The target is a formylmethanofuran dehydrogenase subunit E domain-containing protein from Candidatus Lokiarchaeota archaeon.

Target sequence: MKCDLDKEFLNNAIEFHGHLGPYLVLGLKMGSFAKNYIEPKSYKDISAELLINPLETPESCIIDGIQFSSSCTTGKRNLKINLKDSKGIEATFKGNNREIHIKVKDMALGVIKHNLSDHHHSHHSHGTTEDVARDILSKDVEALFEYDKKQ

Starting minibinder: RKSLREFFEEDPDLDPEFLDFMREIWEESGGEDEEDAEEDYPDRFEFDSEREFRQWYELFRRFKRRRR

Backbone model:
Amino acid sequence: MKCDLDKEFLNNAIEFHGHLGPYLVLGLKMGSFAKNYIEPKSYKDISAELLINPLETPESCIIDGIQFSSSCTTGKRNLKINLKDSKGIEATFKGNNREIHIKVKDMALGVIKHNLSDHHHSHHSHGTTEDVARDILSKDVEALFEYDKKQ
Amino acid sequence: RKSLREFFEEDPDLDPEFLDFMREIWEESGGEDEEDAEEDYPDRFEFDSEREFRQWYELFRRFKRRRR
């Protein structure tokens, strides 16, 4: 499935988060994909648990994307965030008698790390970060995530 | 599901530099410590579909073009 984020939606997420980054985009796509499957009628019909390691920037920026796109937030208490036993990012979304488990593929995590750290020339950090984010934005859900729909 | 090796065996026109790109990604994703003896690297890296493979291969092609 191609996950197209509306331009206005993305711009609002960027304003919320503070900049366009690849983990923000991963979270926007993950939360949007989960919400499309769960089909909640309101924030009261969806909850999530995120397992993440490391729980620090830049990886933790995925939280903002998940919150913005899924309406699962720490403030509403329908998002729980816990440390994953091994490095990686995965989440379980539940609602409307549906459950989906989503794991970020190692390929996607590796590409983000490689492109953010592999500079052979002087680059503006902002431009490189946005380029990686746009590359991630262009990817299909199946390229970024492994998922298991549990009904 | 198809391994990186299988994709290269089926399409000889693929750029072999992609193998180096993928090795770097594999190492960045945390694969280097436990698999130092991995002579099987291309066999162990799998894609769920040709569509998935093409998305990452075309990203590599864009990266290579920007390097010129």

All structures and binding outcomes here are computed, not measured in an experiment.

## Mutant 1

The binder mutations are Glu24 to Pro, Glu28 to Asp and Leu59 to Arg. Both glutamates contact target His114, while Leu59 rests against target Asp135 and Lys139. Predicted affinity falls sharply, and no reliable complex emerges. Proline may disrupt the binder's helix 2, though its effect isn't isolated.

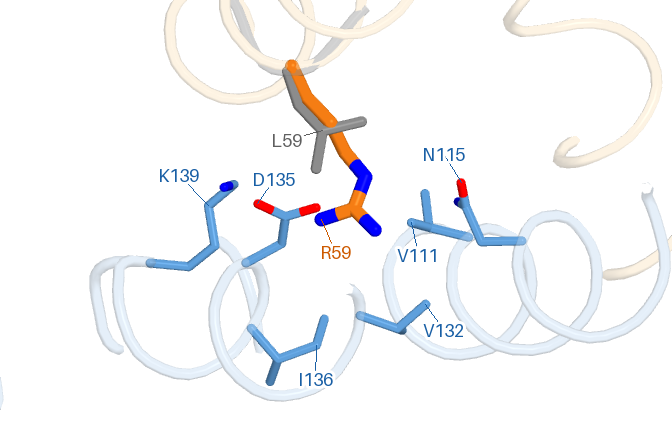
Leu59 to Arg on the starting pose, near target Asp135 and Lys139, with the old side chain gray, the new one orange and target residues blue. In every panel, a dashed line is a polar contact in that particular model; a bond that most other predictions lack is treated as absent in the text.

## Mutant 2

Again from the start, this mutant takes Ile25 to Asn and Gln55 to Ser. Ile25 sits against target Met107, Gly110, Val111 and His114; Gln55, on helix 4, hydrogen-bonds to target Asp140. The pair is predicted to weaken binding greatly, leaving the binder's placement uncertain. Polar asparagine probably suits that largely nonpolar patch poorly, and serine may not reach the aspartate.

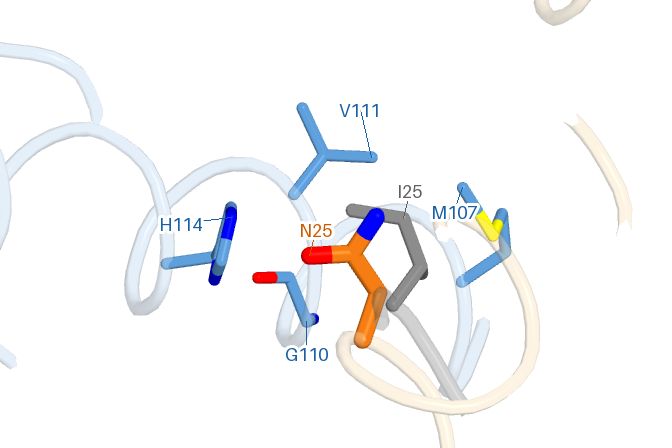
Ile25 to Asn beside target Met107, Gly110, Val111 and His114.

## Mutant 3

Glu24 to Gln, Ile25 to Tyr and Glu28 to His all replace residues touching target His114. Computed binding goes down steeply. There is no dependable structure to inspect, but tyrosine may be too bulky to lie so close to the target helix.

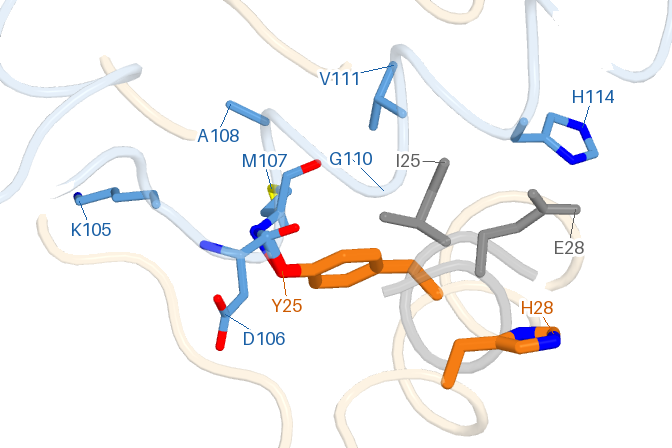
Ile25 to Tyr and Glu28 to His, with target Met107, Gly110 and His114.

## Mutant 4

Next come Ile25 to Val, Ser29 to Leu and Gln55 to Leu, whose original partners include target Val111, Asp106 and Asp140, respectively. The set is predicted to be very harmful, with no convincing docked arrangement. One possible cause is that leucine cannot make glutamine's side-chain hydrogen bonds.

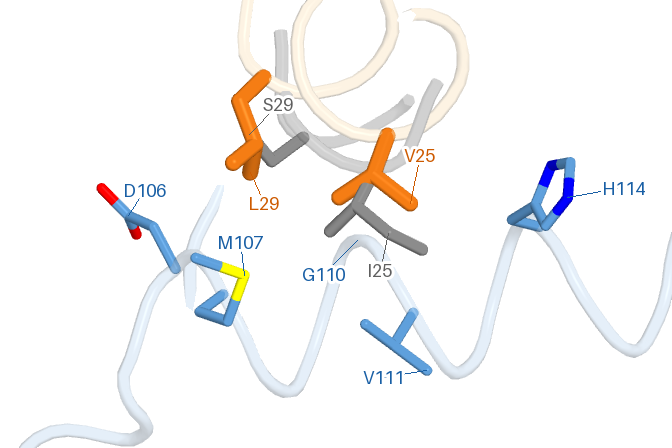
Ile25 to Val and Ser29 to Leu near target Asp106, Gly110 and Val111.

## Mutant 5

This one combines Glu28 to Ser, Arg51 to Tyr and Leu59 to Phe. Glu28 lies against target Lys113 and His114, Arg51 forms a salt bridge with target Asp140, and Leu59 meets target Asp135 and Lys139. Predicted affinity falls a long way, and the new contacts are unresolved. Losing a charge pair and putting a ring among charged residues could both hurt.

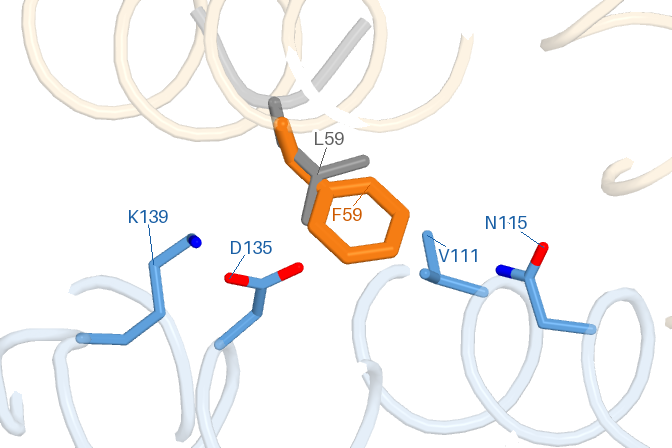
Leu59 to Phe near target Asp135 and Lys139.

## Mutant 6

The mutations are Phe21 to Leu, Gln55 to Tyr and Leu59 to Asn. Phe21 only grazes target Met107 and His114, while the other two share target Lys139. Together they are predicted to impair binding severely, and the binder cannot be placed with confidence. Tyrosine may fail to reproduce Gln55's hydrogen bonds to target Asp140.

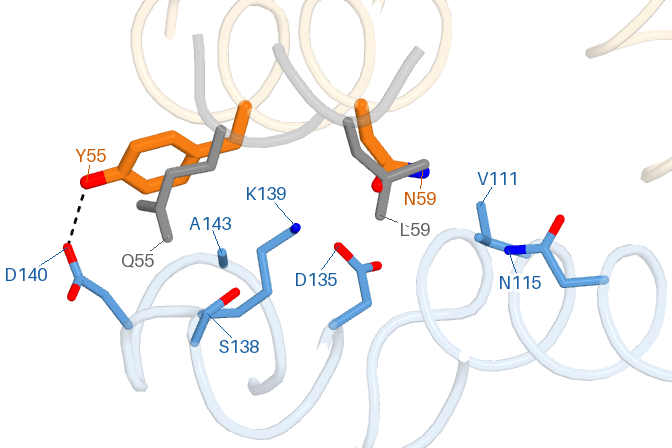
Gln55 to Tyr and Leu59 to Asn, with target Asp135, Lys139 and Asp140.

## Mutant 7

Ile25 to Phe, Glu28 to Arg and Ser29 to Met alter the face that meets the target helix from Asp106 to His114. Computed binding drops heavily, with no trustworthy complex. Phenylalanine could crowd that helix, and arginine could repel target Lys113.

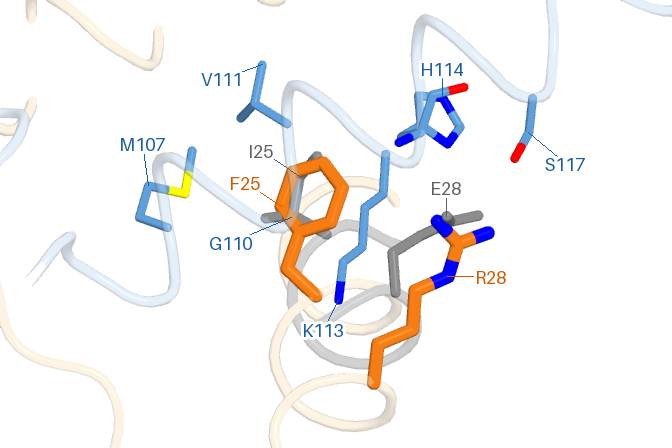
Ile25 to Phe and Glu28 to Arg near target Gly110, Lys113 and His114.

## Mutant 8

Glu24 to Asp, Ile25 to Val and Glu58 to Asp each remove one carbon. Glu24 hydrogen-bonds to target His114, Ile25 also touches it, and Glu58 has no consistent partner. This is predicted to weaken binding, so the start remains the running best. The geometry is uncertain, but Asp24 may be too short to keep the hydrogen bond.

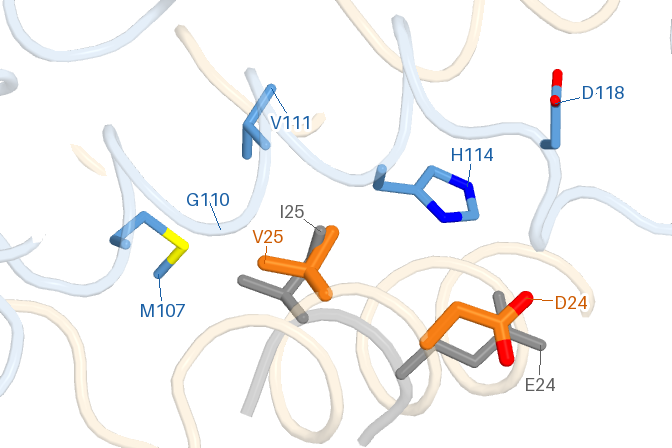
Ile25 to Val and Glu24 to Asp, with target Val111, His114 and Asp118.

## Mutant 9

Here Ile25 to Val comes with Leu59 to Ser and Phe63 to Tyr. Ile25 covers the patch around target Gly110, Leu59 leans on target Asp135 and Lys139, and Phe63 brushes target Asn115. Predicted affinity rises sharply, and this becomes the running best.

Ser59 hydrogen-bonds to both of leucine's former partners, plausibly a better match for charged groups. Val25 keeps the patch except for target Met107, and Tyr63 makes no lasting contact. Elsewhere, binder Phe21 settles against target Val111 and His114, binder Glu28 gains a hydrogen bond to that histidine, and binder Trp56 loses its packing against target Ala143. Valine also appears in mutants 4 and 8, so serine is a tempting explanation, but nothing isolates it.

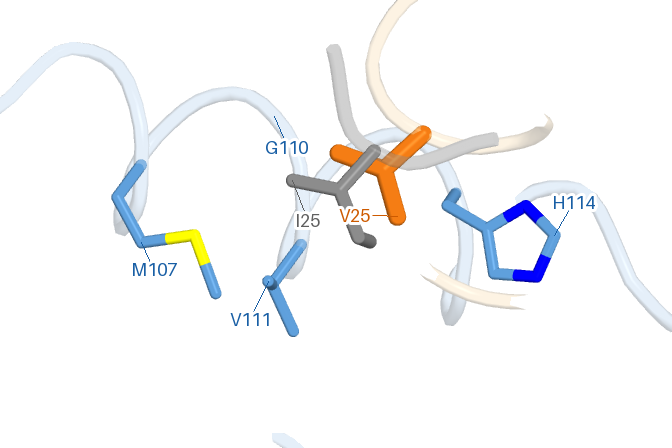
Ile25 to Val beside target Met107, Gly110, Val111 and His114.

## Mutant 10

The new running best receives Glu24 to Lys, Glu28 to Tyr and Tyr63 to Phe. Both glutamates touch target His114, while Tyr63 has no regular partner. Computed binding is about unchanged, and the mutations aren't kept.

Lys24 still meets the histidine. Tyr28 lies against target Lys113 and His114 and hydrogen-bonds to target Ser117, and Phe63 reaches target Asp131, Val132 and Asp135. Losses at target His114, namely Glu28's hydrogen bond and binder Val25's packing, may offset these gains.

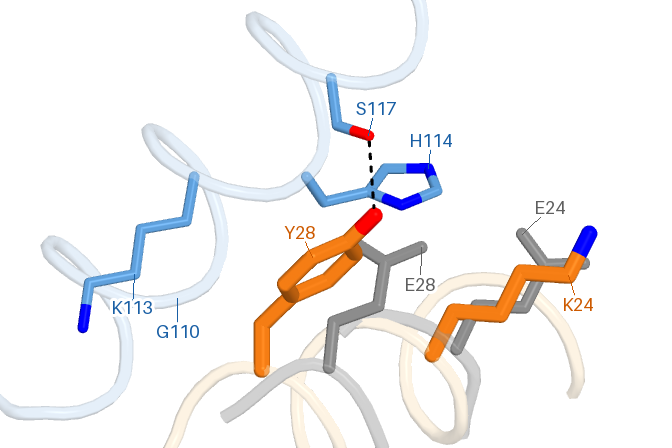
Glu28 to Tyr and Glu24 to Lys near target Lys113, His114 and Ser117.

## Mutant 11

Now it's Glu27 to Ile, Glu28 to Asp and Arg67 to Asn. Of these, only Glu28 steadily engages the target, at His114. The set is predicted to be harmless but no real gain, so the running best stands. Asp28 preserves the hydrogen bond, Ile27 has no stable contact and Asn67 merely skims target His119 and His123, which may be why little changes.

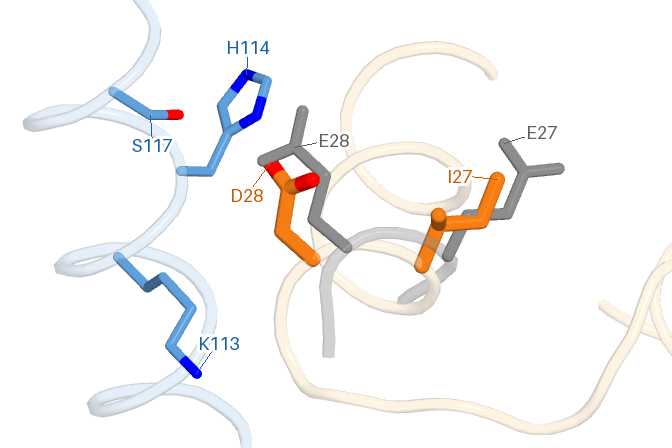
Glu28 to Asp and Glu27 to Ile, with target Lys113, His114 and Ser117.

## Mutant 12

This mutant has Val25 to Phe, Phe47 to Tyr and Gln55 to Leu. Val25 faces target Gly110, the loop residue Phe47 touches target Met107, and Gln55 hydrogen-bonds to target Asp140. Predicted affinity falls steeply, without a credible bound structure. Crowding at position 25 and lost hydrogen bonds at 55 are again suspects.

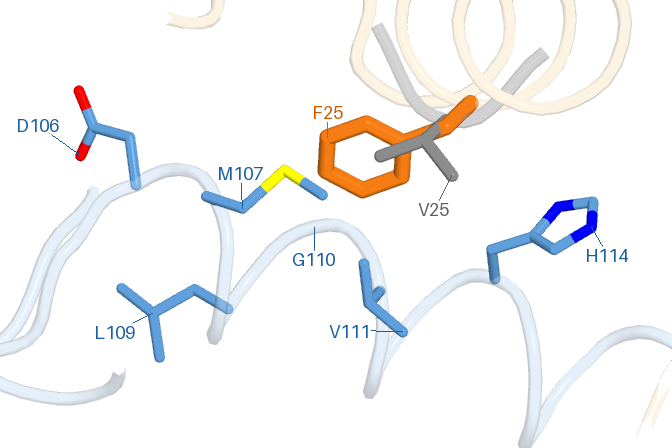
Val25 to Phe on the running best's pose, near target Met107, Gly110 and Val111.

## Mutant 13

Phe47 to Asn, Asp48 to Asn and Trp56 to Asn come together. Phe47 contacts target Met107, Asp48 pairs with target Lys105, and Trp56 nestles among target Met107, Ala108, Val111, Ile136, Lys139 and Leu144. The change is predicted to impair binding greatly, and no clear docking results. It probably strips out the hydrophobic center of the interface along with a salt bridge.

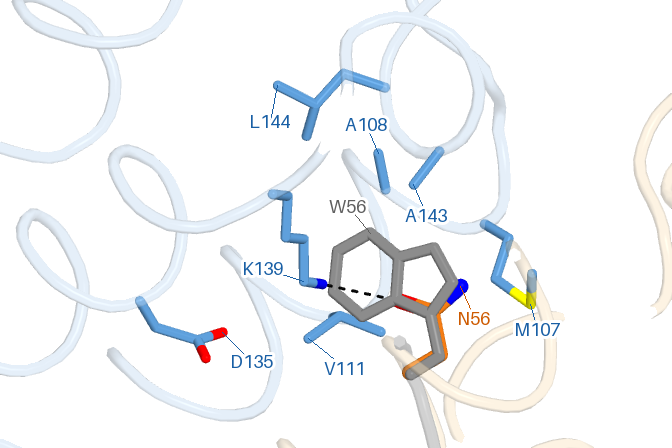
Trp56 to Asn among target Met107, Val111, Lys139 and Leu144.

## Mutant 14

Met22 to Gln changes a residue touching target Met107, and Arg66 to Tyr changes one salt-bridged to target Asp131. Computed binding goes down. Gln22 keeps its contact, but Tyr66 finds no steady partner, and binder Glu28 loses its hydrogen bond to target His114. The lost polar interactions may account for the decline.

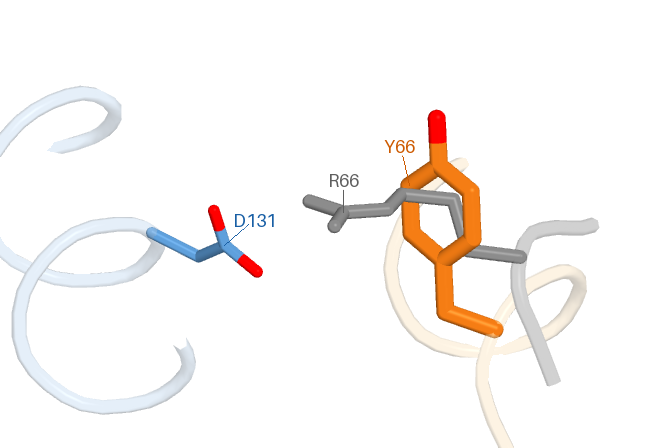
Arg66 to Tyr with target Asp131.

## Mutant 15

Trp26 to Ala, in helix 2, and Pro42 to Leu, in helix 3, replace residues with no persistent target contact. The pair is predicted to improve binding and is carried forward. Neither new residue engages the target, although binder Phe45 now rests on target Met107. Direct contacts don't explain the gain; the binder's own packing may have shifted.

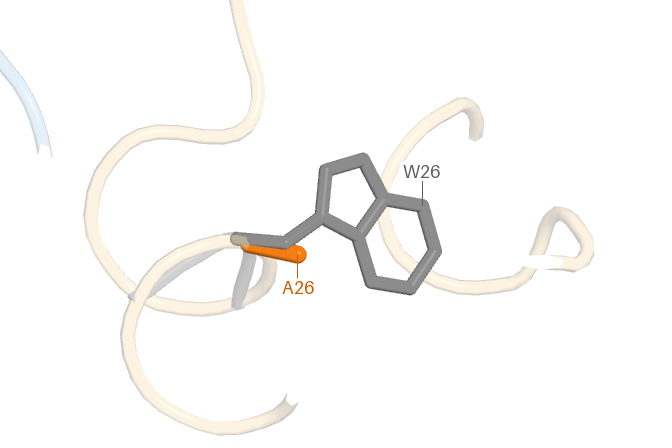
Trp26 to Ala, with no target residue near enough to draw.

## Mutant 16

The mutations are Glu28 to Asp, Ser29 to Met and Tyr63 to Ala. In the running best, Glu28 hydrogen-bonds to target His114, Ser29 just reaches target Gly110, and Tyr63 now hydrogen-bonds to target Asp118. They are predicted to strengthen binding, and all are kept.

Asp28 holds the histidine and adds a backbone hydrogen bond to target Lys113, while Met29 lies across target Asp106 and Gly110. These gains apparently outweigh the lost Tyr63 bond and binder Phe21's lost contact with target Val111. Met29 also appears in mutant 7, suggesting that its value depends on its neighbors.

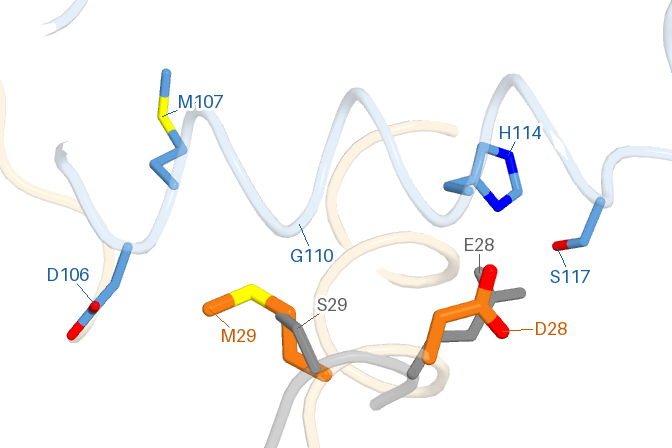
Glu28 to Asp and Ser29 to Met near target Asp106, Gly110 and His114.

## What the predictions favor

Mutant 16 is the overall best, with far stronger predicted binding than the start. It carries Ile25 to Val, Trp26 to Ala, Glu28 to Asp, Ser29 to Met, Pro42 to Leu, Leu59 to Ser and Phe63 to Ala.

Final sequence: RKSLREFFEEDPDLDPEFLDFMREVAEDMGGEDEEDAEEDYLDRFEFDSEREFRQWYESFRRAKRRRR

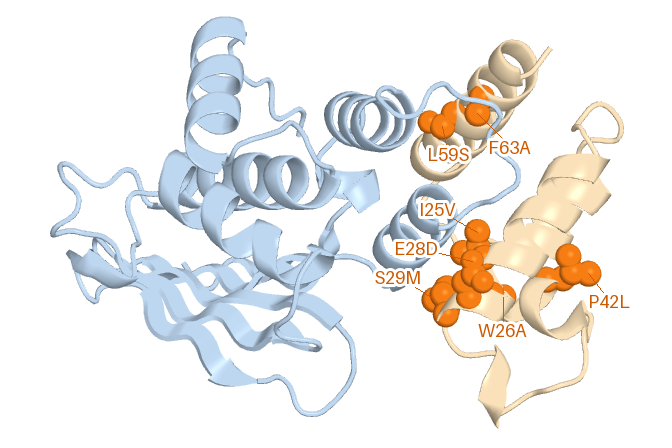
The final complex, with the target pale blue, the binder pale orange and side chains that differ from the start as orange spheres.

Since mutations always come in groups, individual preferences are inferences. The predictions favor a hydrophobic center, with binder Trp56, Met22, Phe45 and Phe47 around target Met107. Along binder helix 2, they favor compact valine at 25, accept methionine at 29, and retain hydrogen bonds from 24 and 28 to target His114, though those two positions allow some variety.

The charged rim appears to want polar partners: binder Asp48 and Glu52 for target Lys105, binder Arg51 and Gln55 for target Asp140, and binder Ser59 and Arg62 for target Asp135. The predictions argue against proline at binder position 24, aromatic or polar residues at 25, large residues at 59, replacing Gln55, and trading away the central aromatics or the surrounding salt bridges.